# Substitutions in a nanobody against a DUF2384 protein

The nanobody covers a surface of helices and loops on a DUF2384 domain-containing protein from Pseudomonadota, where leucines and aromatic side chains lie beside polar and charged groups. Every structure here is modelled, and every verdict on binding is a prediction from the modelled interface rather than a measurement.

Target sequence: MATPTPAPSASPRHIPDLSLEATRAGLTEAALEAFVRLSDIWRITSRQASSLLGEPDRTWFRIKAREWKGTLSQDALTRVSALVGVYKGLHLLFSDPLADEWVRRPNADPLFNGLTPIDFMIKGGIPAMLETRGYVDALRGGL

Starting nanobody: QVQLQESGGGLVQPGGSLRLSCAASGTDFSSTMMGWYRQAPGKERELVASITGAGSTNYAESVEGRFTISRDNVKNTLYLQMNSLKPEDTAMYYCRDFFYGSWGQGTQVTVSS

A model of the two together, with the target as the first chain:
């Protein structure tokens, strides 16, 4: 009773269109909840958190207080996505509590050159966040 | 600060064996992931084997079945047992602490051909 095999359709490769505010609005609440939790887990300062998110300190305070009602930019969503990827990769590599401490410890690898990964990512912005995610993935994936 | 010191390299004939050691200090060795890398002249450094704090291991395809990574958490020492050595295994071998990003100074392995 099975019909003939249909022609293969392309796998869905749907990248959300983050240039659209409606798309970003749909993602903002979950991204903020993820980032707020991540900032607590990593035990970073409010200044570090606002810098990682790419938002002013006053916006970060409103986000933490659950009083901010805006829509995250594409850049901010990209930052959160990269940082969550770093977190997930760390928990595949290290046991607790080291997985949650890694970003705050100076790292001797030439990529970080003695900076903490947090400071490296703050200084370099999105490119450094993606490099950090790639670094962590390569520790596991290049195995 | 973490310090890593490799030893056990040397000259060996094809088909022979060597055991590399890496003494680690200044870290909680039992919780960190460790690995061995190698670098032949003119080539990029490549991962050979790794071991997590929990003891899970992984190997490059080129060495699987021939090399065995292990750790001794009491002595804070990482090991690489290398069997059935081939000329293409000739390289400087480095120990790495994945958590702190520290590297050892390296120990030379030369498989004569």
């Amino acid at each position: 009773m099975a019909t003939p095999t249909p022609a293969p359709s392309a796998s869905p490769r749907h990248i959300p269109d983050l240039s659209l505010e409606a798309t970003r609005a749909g993602l903002t609440e979950a991204a903020l909840e993820a980032f707020v939790r991540l900032s607590d887990i990593w035990r970073i300062t409010s200044r570090q958190a606002s810098s990682l998110l790419g938002e002013p300190d006053r916006t970060w305070f409103r986000i933490k207080a659950r009083e901010w009602k805006g829509t995250l930019s594409q850049d901010a969503l990209t930052r959160v996505s990269a940082l969550v990827g770093v977190y997930k990769g760390l928990h595949l590599l290290f046991s607790d509590p080291l997985a949650d401490e890694w970003v705050r410890r100076p790292n001797a690898d030439p990529l970080f050159n003695g900076l903490t990964p947090i400071d490296f990512m703050i200084k370099g912005g999105i490119p450094a966040m993606l490099e950090t995610r790639g670094y962590v993935d390569a520790l596991r994936g290049g195995l | 600060q973490v310090q890593l010191q490799e030893s056990g390299g040397g000259l060996v004939q094809p088909g022979g064996s060597l055991r590399l050691s890496c003494a680690a200090s200044g870290t909680d060795f039992s919780s960190t992931m460790m690995g061995w890398y190698r670098q032949a002249p003119g080539k990029e450094r490549e991962l050979v084997a790794s071991i997590t704090g929990a003891g899970s291991t992984n190997y490059a395809e080129s060495v699987e079945g021939r090399f065995t990574i292990s750790r001794d958490n009491v002595k804070n020492t990482l090991y690489l047992q290398m069997n059935s050595l081939k000329p293409e295994d000739t390289a400087m071998y480095y120990c790495r602490d994945f958590f702190y990003g520290s590297w050892g100074q390296g120990t030379q392995v030369t498989v004569s051909s």

Numbering runs sequentially along each chain, not by an antibody scheme. Each candidate is built on the baseline, the best design so far, and compared with it.

Candidate 1. G53A adds a methyl group in CDR2, where the glycine makes no steady contact. The variant's predicted affinity is higher than the baseline's. The pose shifts: A53 packs against target F94 and S95 and forms a backbone hydrogen bond with target L93. Binder S31 gains hydrogen bonds to target S95, while binder L47 and N58 lose contacts with target L143. A small side chain probably helps seat the backbone against the target. G53A enters the baseline.

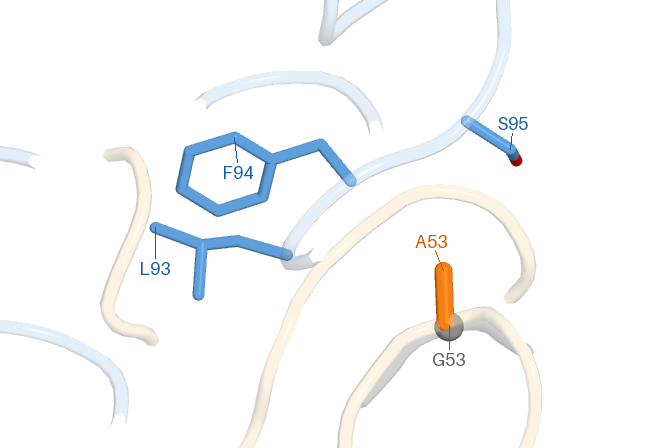
G53A near target L93, F94 and S95, with the old binder laid onto the new pose, the old side chain gray, the new orange and target residues blue. Dashes in these pictures mark polar contacts in a single prediction; only those that persist from model to model count as bonds in the text.

Candidate 2. F99L replaces a CDR3 ring that lies against target F94, L98, E101, W102 and R105. The computed outcome is strongly negative for binding. No reliable pose emerges, so there are no new contacts to read. Leucine is still hydrophobic, but its shorter, branched shape may fit this site poorly. F99 stays.

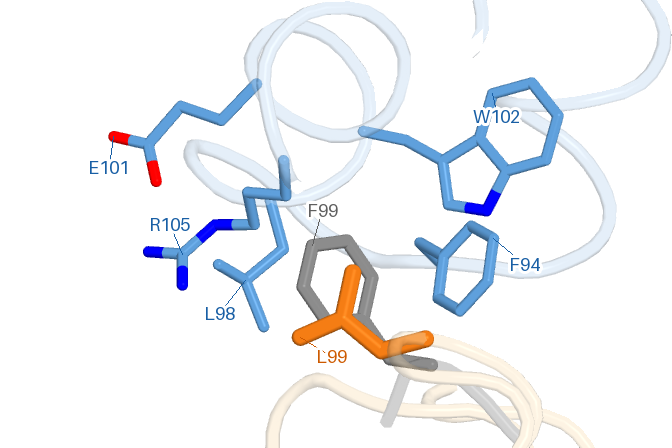
F99L with target F94, L98, E101, W102 and R105.

Candidate 3. D28M and S31H in CDR1 come with A53L. Both CDR1 residues touch target L98, S31 hydrogen-bonds to target S95 and D96, and A53 sits against target L93 to S95. Carrying all three, the binder is predicted to bind far worse. The model cannot place it with confidence. Bulk at close contacts is a plausible cause, though no single substitution can be blamed, and none is kept.

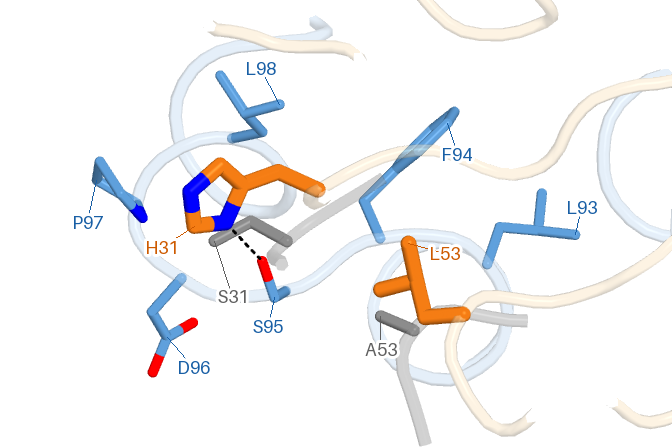
S31H and A53L beside target L93 to L98.

Candidate 4. F98H puts a smaller, polar ring in CDR3, where phenylalanine rests on target F94 and G142. With it, the binder is expected to grip the target less well. Histidine only grazes target F94, L139 and G142, suggesting that hydrophobic packing is lost with nothing here to compensate. The baseline stands.

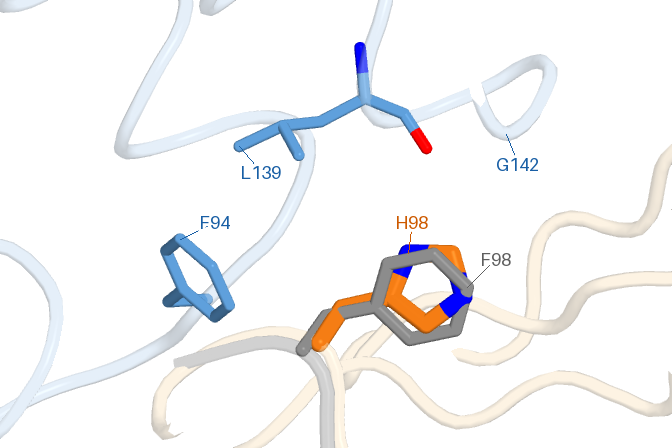
F98H with target F94, L139 and G142.

Candidate 5. S31I, T32I and F98I introduce three isoleucines. S31 supplies hydrogen bonds to target S95 and D96, T32 brushes target L93, F94 and L98, and F98 contacts target F94 and G142. Predicted affinity is lower. In a shifted pose, I98 packs against target F94 and L139, but I31 hardly reaches target L98 and I32 has no steady partner. Losing the hydrogen bonds at position 31 may contribute. The set is dropped.

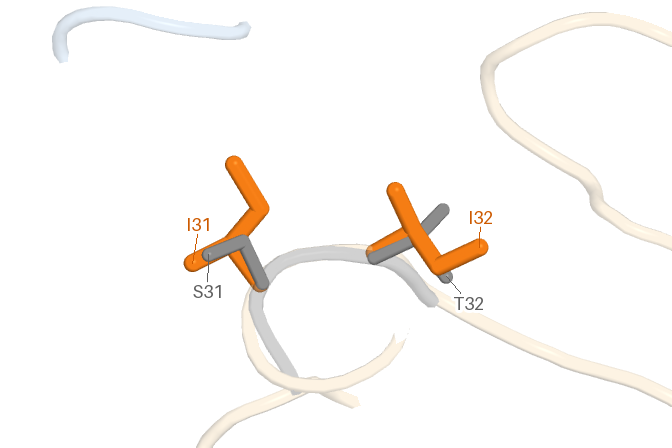
S31I and T32I, with the old binder laid onto the new pose and no target residue close enough to draw.

Candidate 6. N58R lengthens a CDR2 residue that only skims target R140 and G141. The computed effect on binding is roughly flat. The new arginine lies against target R140, bringing two positive charges together, so repulsion may offset the added packing. N58 stays.

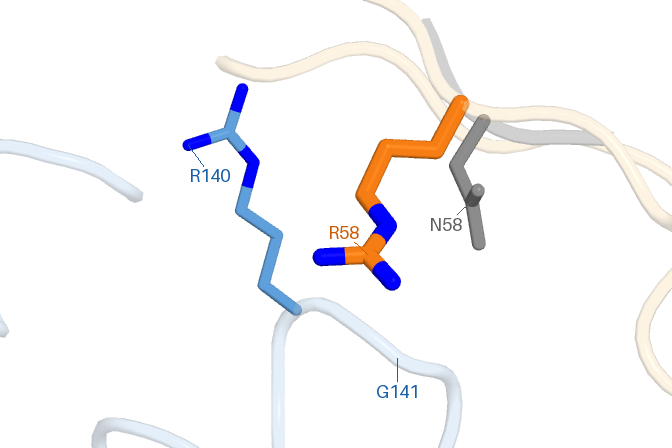
N58R with target R140 and G141.

Candidate 7. A53M enlarges the alanine that packs against target F94 and S95 and bonds to the backbone of target L93. Carrying it, the binder is predicted to bind much worse. Methionine keeps the packing but loses the backbone bond, and binder S31 loses hydrogen bonds to target S95 and D96. Backbone bonds gained in CDR3 do not make up for this. The site seems to have room for a methyl group but not a long chain, and A53 remains.

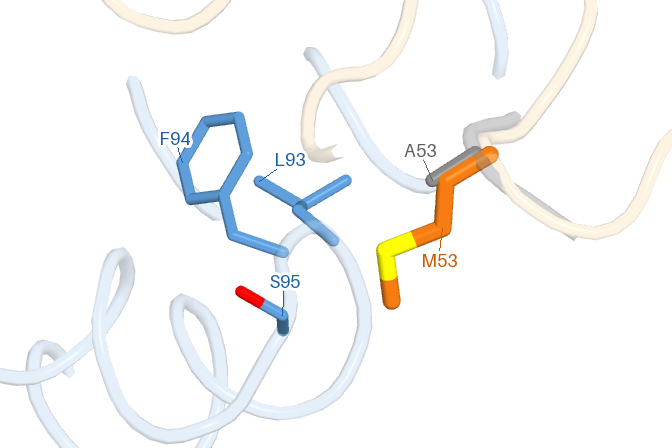
A53M near target L93, F94 and S95, with the old binder laid onto the new pose.

Candidate 8. D28N, M33V and R96H alter CDR1 and CDR3. D28 touches target L98, M33 spans target L93, F94 and R140, and R96 has only faint contact with target G142. With these substitutions, the modelled grip is far weaker. The pose moves: N28 has no steady contact, V33 retains only target F94, and H96 grazes target D109, Y135 and L139. Binder S31 also loses its hydrogen bonds. Reduced reach at position 33 may matter, but the effects cannot be separated. All three are discarded.

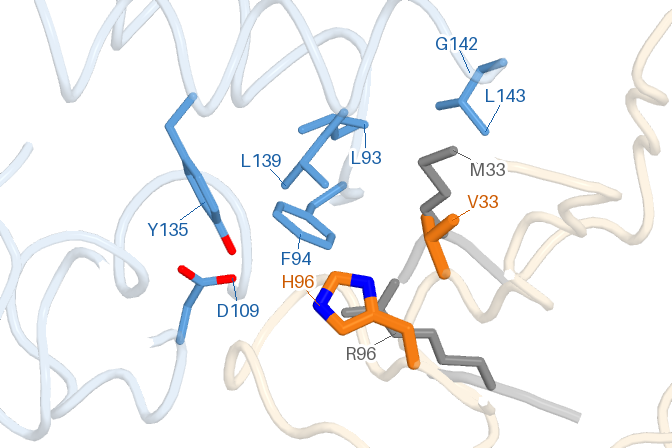
M33V and R96H with target L93, F94, D109, Y135 and L139.

Candidate 9. D28T removes a negative charge from the residue resting on target L98. Predicted affinity is similar to the baseline's. Threonine makes the same contact, which suggests that it does not depend on charge. D28 is retained.

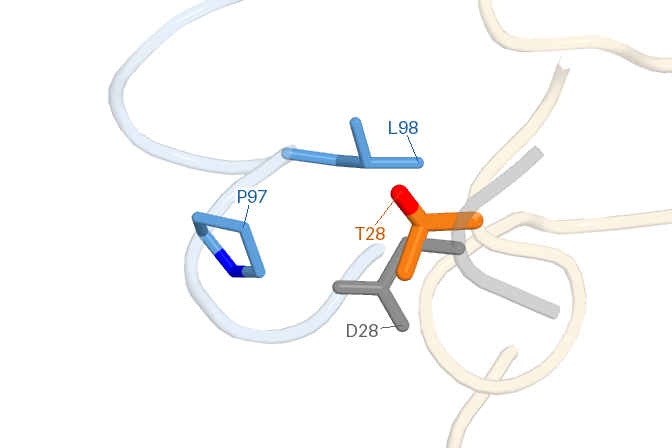
D28T with target P97 and L98.

Candidate 10. F99S swaps the ring lying among target F94, L98, E101, W102 and R105 for a small polar group. The computed result is negative for binding. Serine keeps only target L98, although binder Y100 gains a hydrogen bond to target R105. Lost packing is the likely cost, but size alone cannot explain why leucine fares worse still. F99 stays.

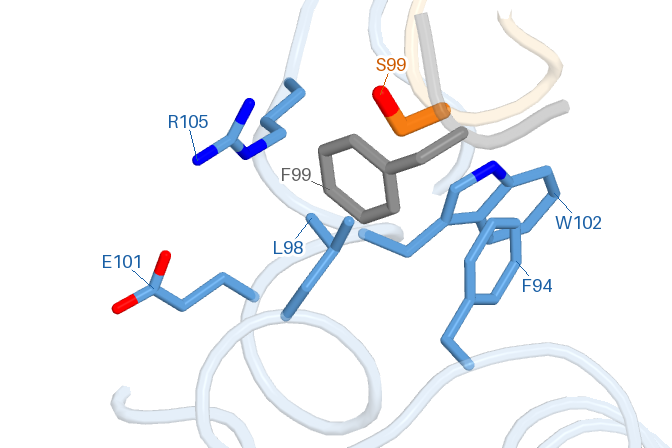
F99S with target F94, L98, E101, W102 and R105.

Candidate 11. T52E places an acid in CDR2, where threonine packs against target L93. Carrying it, the binder is expected to bind far worse. Glutamate forms a salt bridge with target R140, while its contact with target L93 disappears, as does that of binder M33 with target R140. The charge pair may not repay the lost packing and the cost of shedding water, though the contacts hardly explain so large a drop. T52 remains.

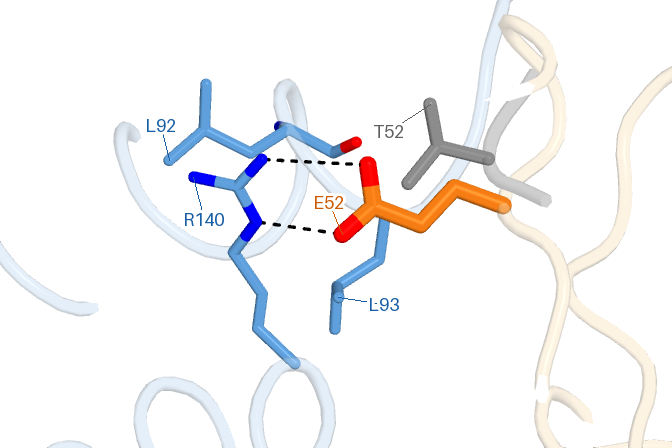
T52E with target L92, L93 and R140.

Candidate 12. S31D, F98H and G101Q arrive together. S31 bonds to target S95 and D96, F98 lies on target F94 and G142, and G101 in CDR3 has no steady contact. With this set, the binder is predicted to grip the target better. D31 keeps the hydrogen bonds to target S95 and packs against it and target L98, while H98 rests on target L139. Q101 reaches target N107 and D109 and hydrogen-bonds to the backbone of target A108. Since F98H alone is unfavorable, the gain probably comes from its companions or from the combination. All three enter the baseline.

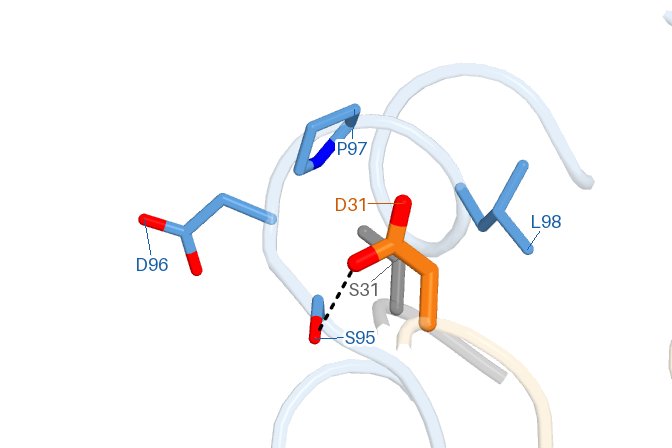
S31D with target S95, D96, P97 and L98.

Candidate 13. M33Y, F99M and Y100F exchange large side chains. M33 now contacts target L93, F94 and L139, F99 fills its usual site, and Y100 lies on target R105. Predicted affinity is lower than the new baseline's. All three replacements keep their partners, and Y33 adds a hydrogen bond to the backbone of target L139, so the contacts do not explain the loss. Methionine may fill the ring's site less snugly, but that is not tested alone. The set is dropped.

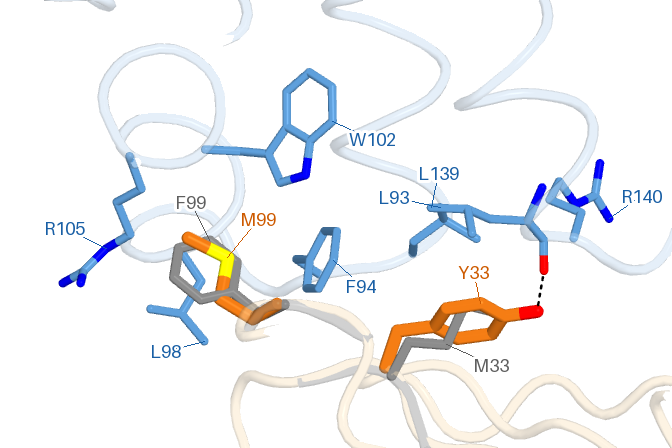
F99M and M33Y with target L93, F94, L98, W102, R105 and L139.

Candidate 14. R96S removes an arginine that, in this baseline, forms a salt bridge with target D109. The computed outcome is about neutral for binding. Serine just brushes target L143, and binder Q101 loses packing with target N107 and D109. New contacts from binder M33 and framework residues Y37 and L47 to target R140, G142 and G141, respectively, may compensate. R96 stays.

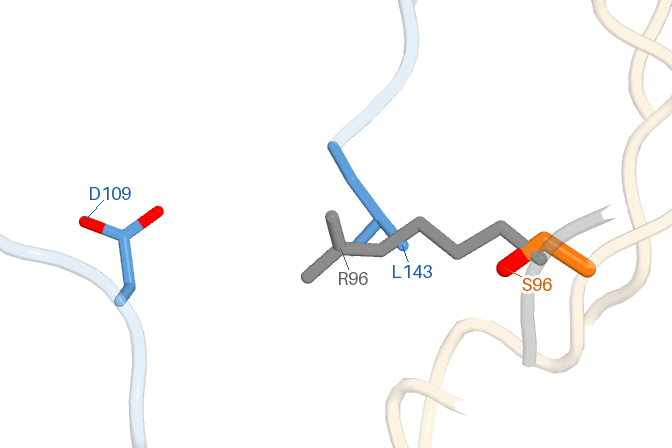
R96S with target D109 and L143.

Candidate 15. R96L replaces the same partner of target D109 with a hydrophobic residue. Carrying it, the binder is predicted to bind much like the baseline. Leucine finds no steady contact, and binder Q101 trades its hydrogen bond to target A108 for one to target Y135. With two such different replacements tolerated, the salt bridge appears to add little overall. The baseline is unchanged.

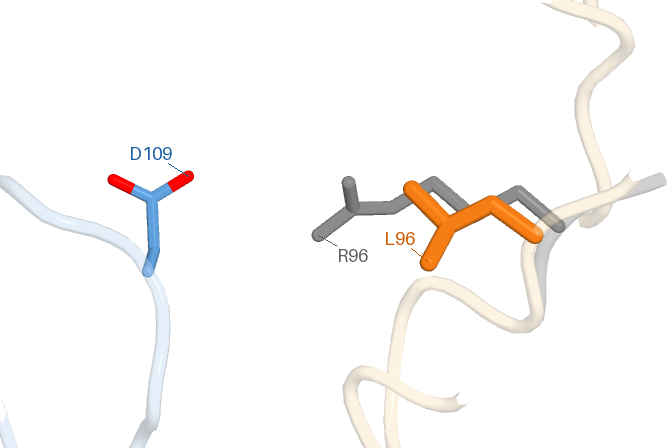
R96L with target D109.

The best design is candidate 12, carrying S31D, G53A, F98H and G101Q. Its interface is modelled with confidence, and it is predicted to bind far better than the starting nanobody.

Final sequence: QVQLQESGGGLVQPGGSLRLSCAASGTDFSDTMMGWYRQAPGKERELVASITAAGSTNYAESVEGRFTISRDNVKNTLYLQMNSLKPEDTAMYYCRDHFYQSWGQGTQVTVSS

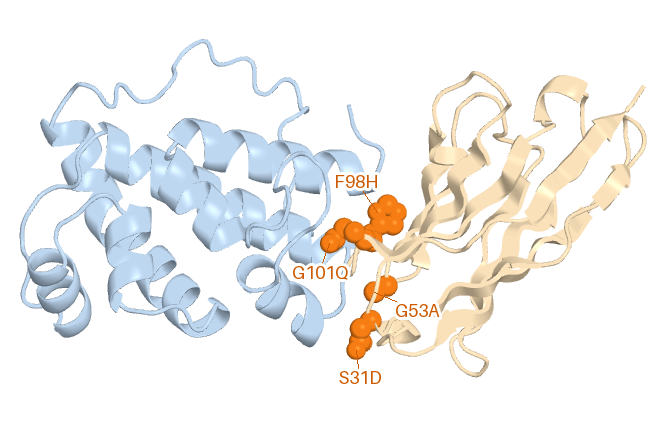
The final complex, with the target pale blue, the binder pale orange and side chains that differ from the start as orange spheres.

For this target, the predictions favor phenylalanine at binder position 99, against target F94, L98, E101, W102 and R105, and alanine at 53, where the two backbones meet. The best design also has T52 and M33 covering target L93, a small hydrogen-bonding residue at 31 facing target S95, and glutamine at 101 reaching target N107 to D109. The support for D31, H98 and Q101 applies only to the three together. Positions 28, 58 and 96 tolerate the single substitutions tried. The predictions argue against bulk at 53, leucine or serine at 99, and giving up the packing at 52 for a salt bridge.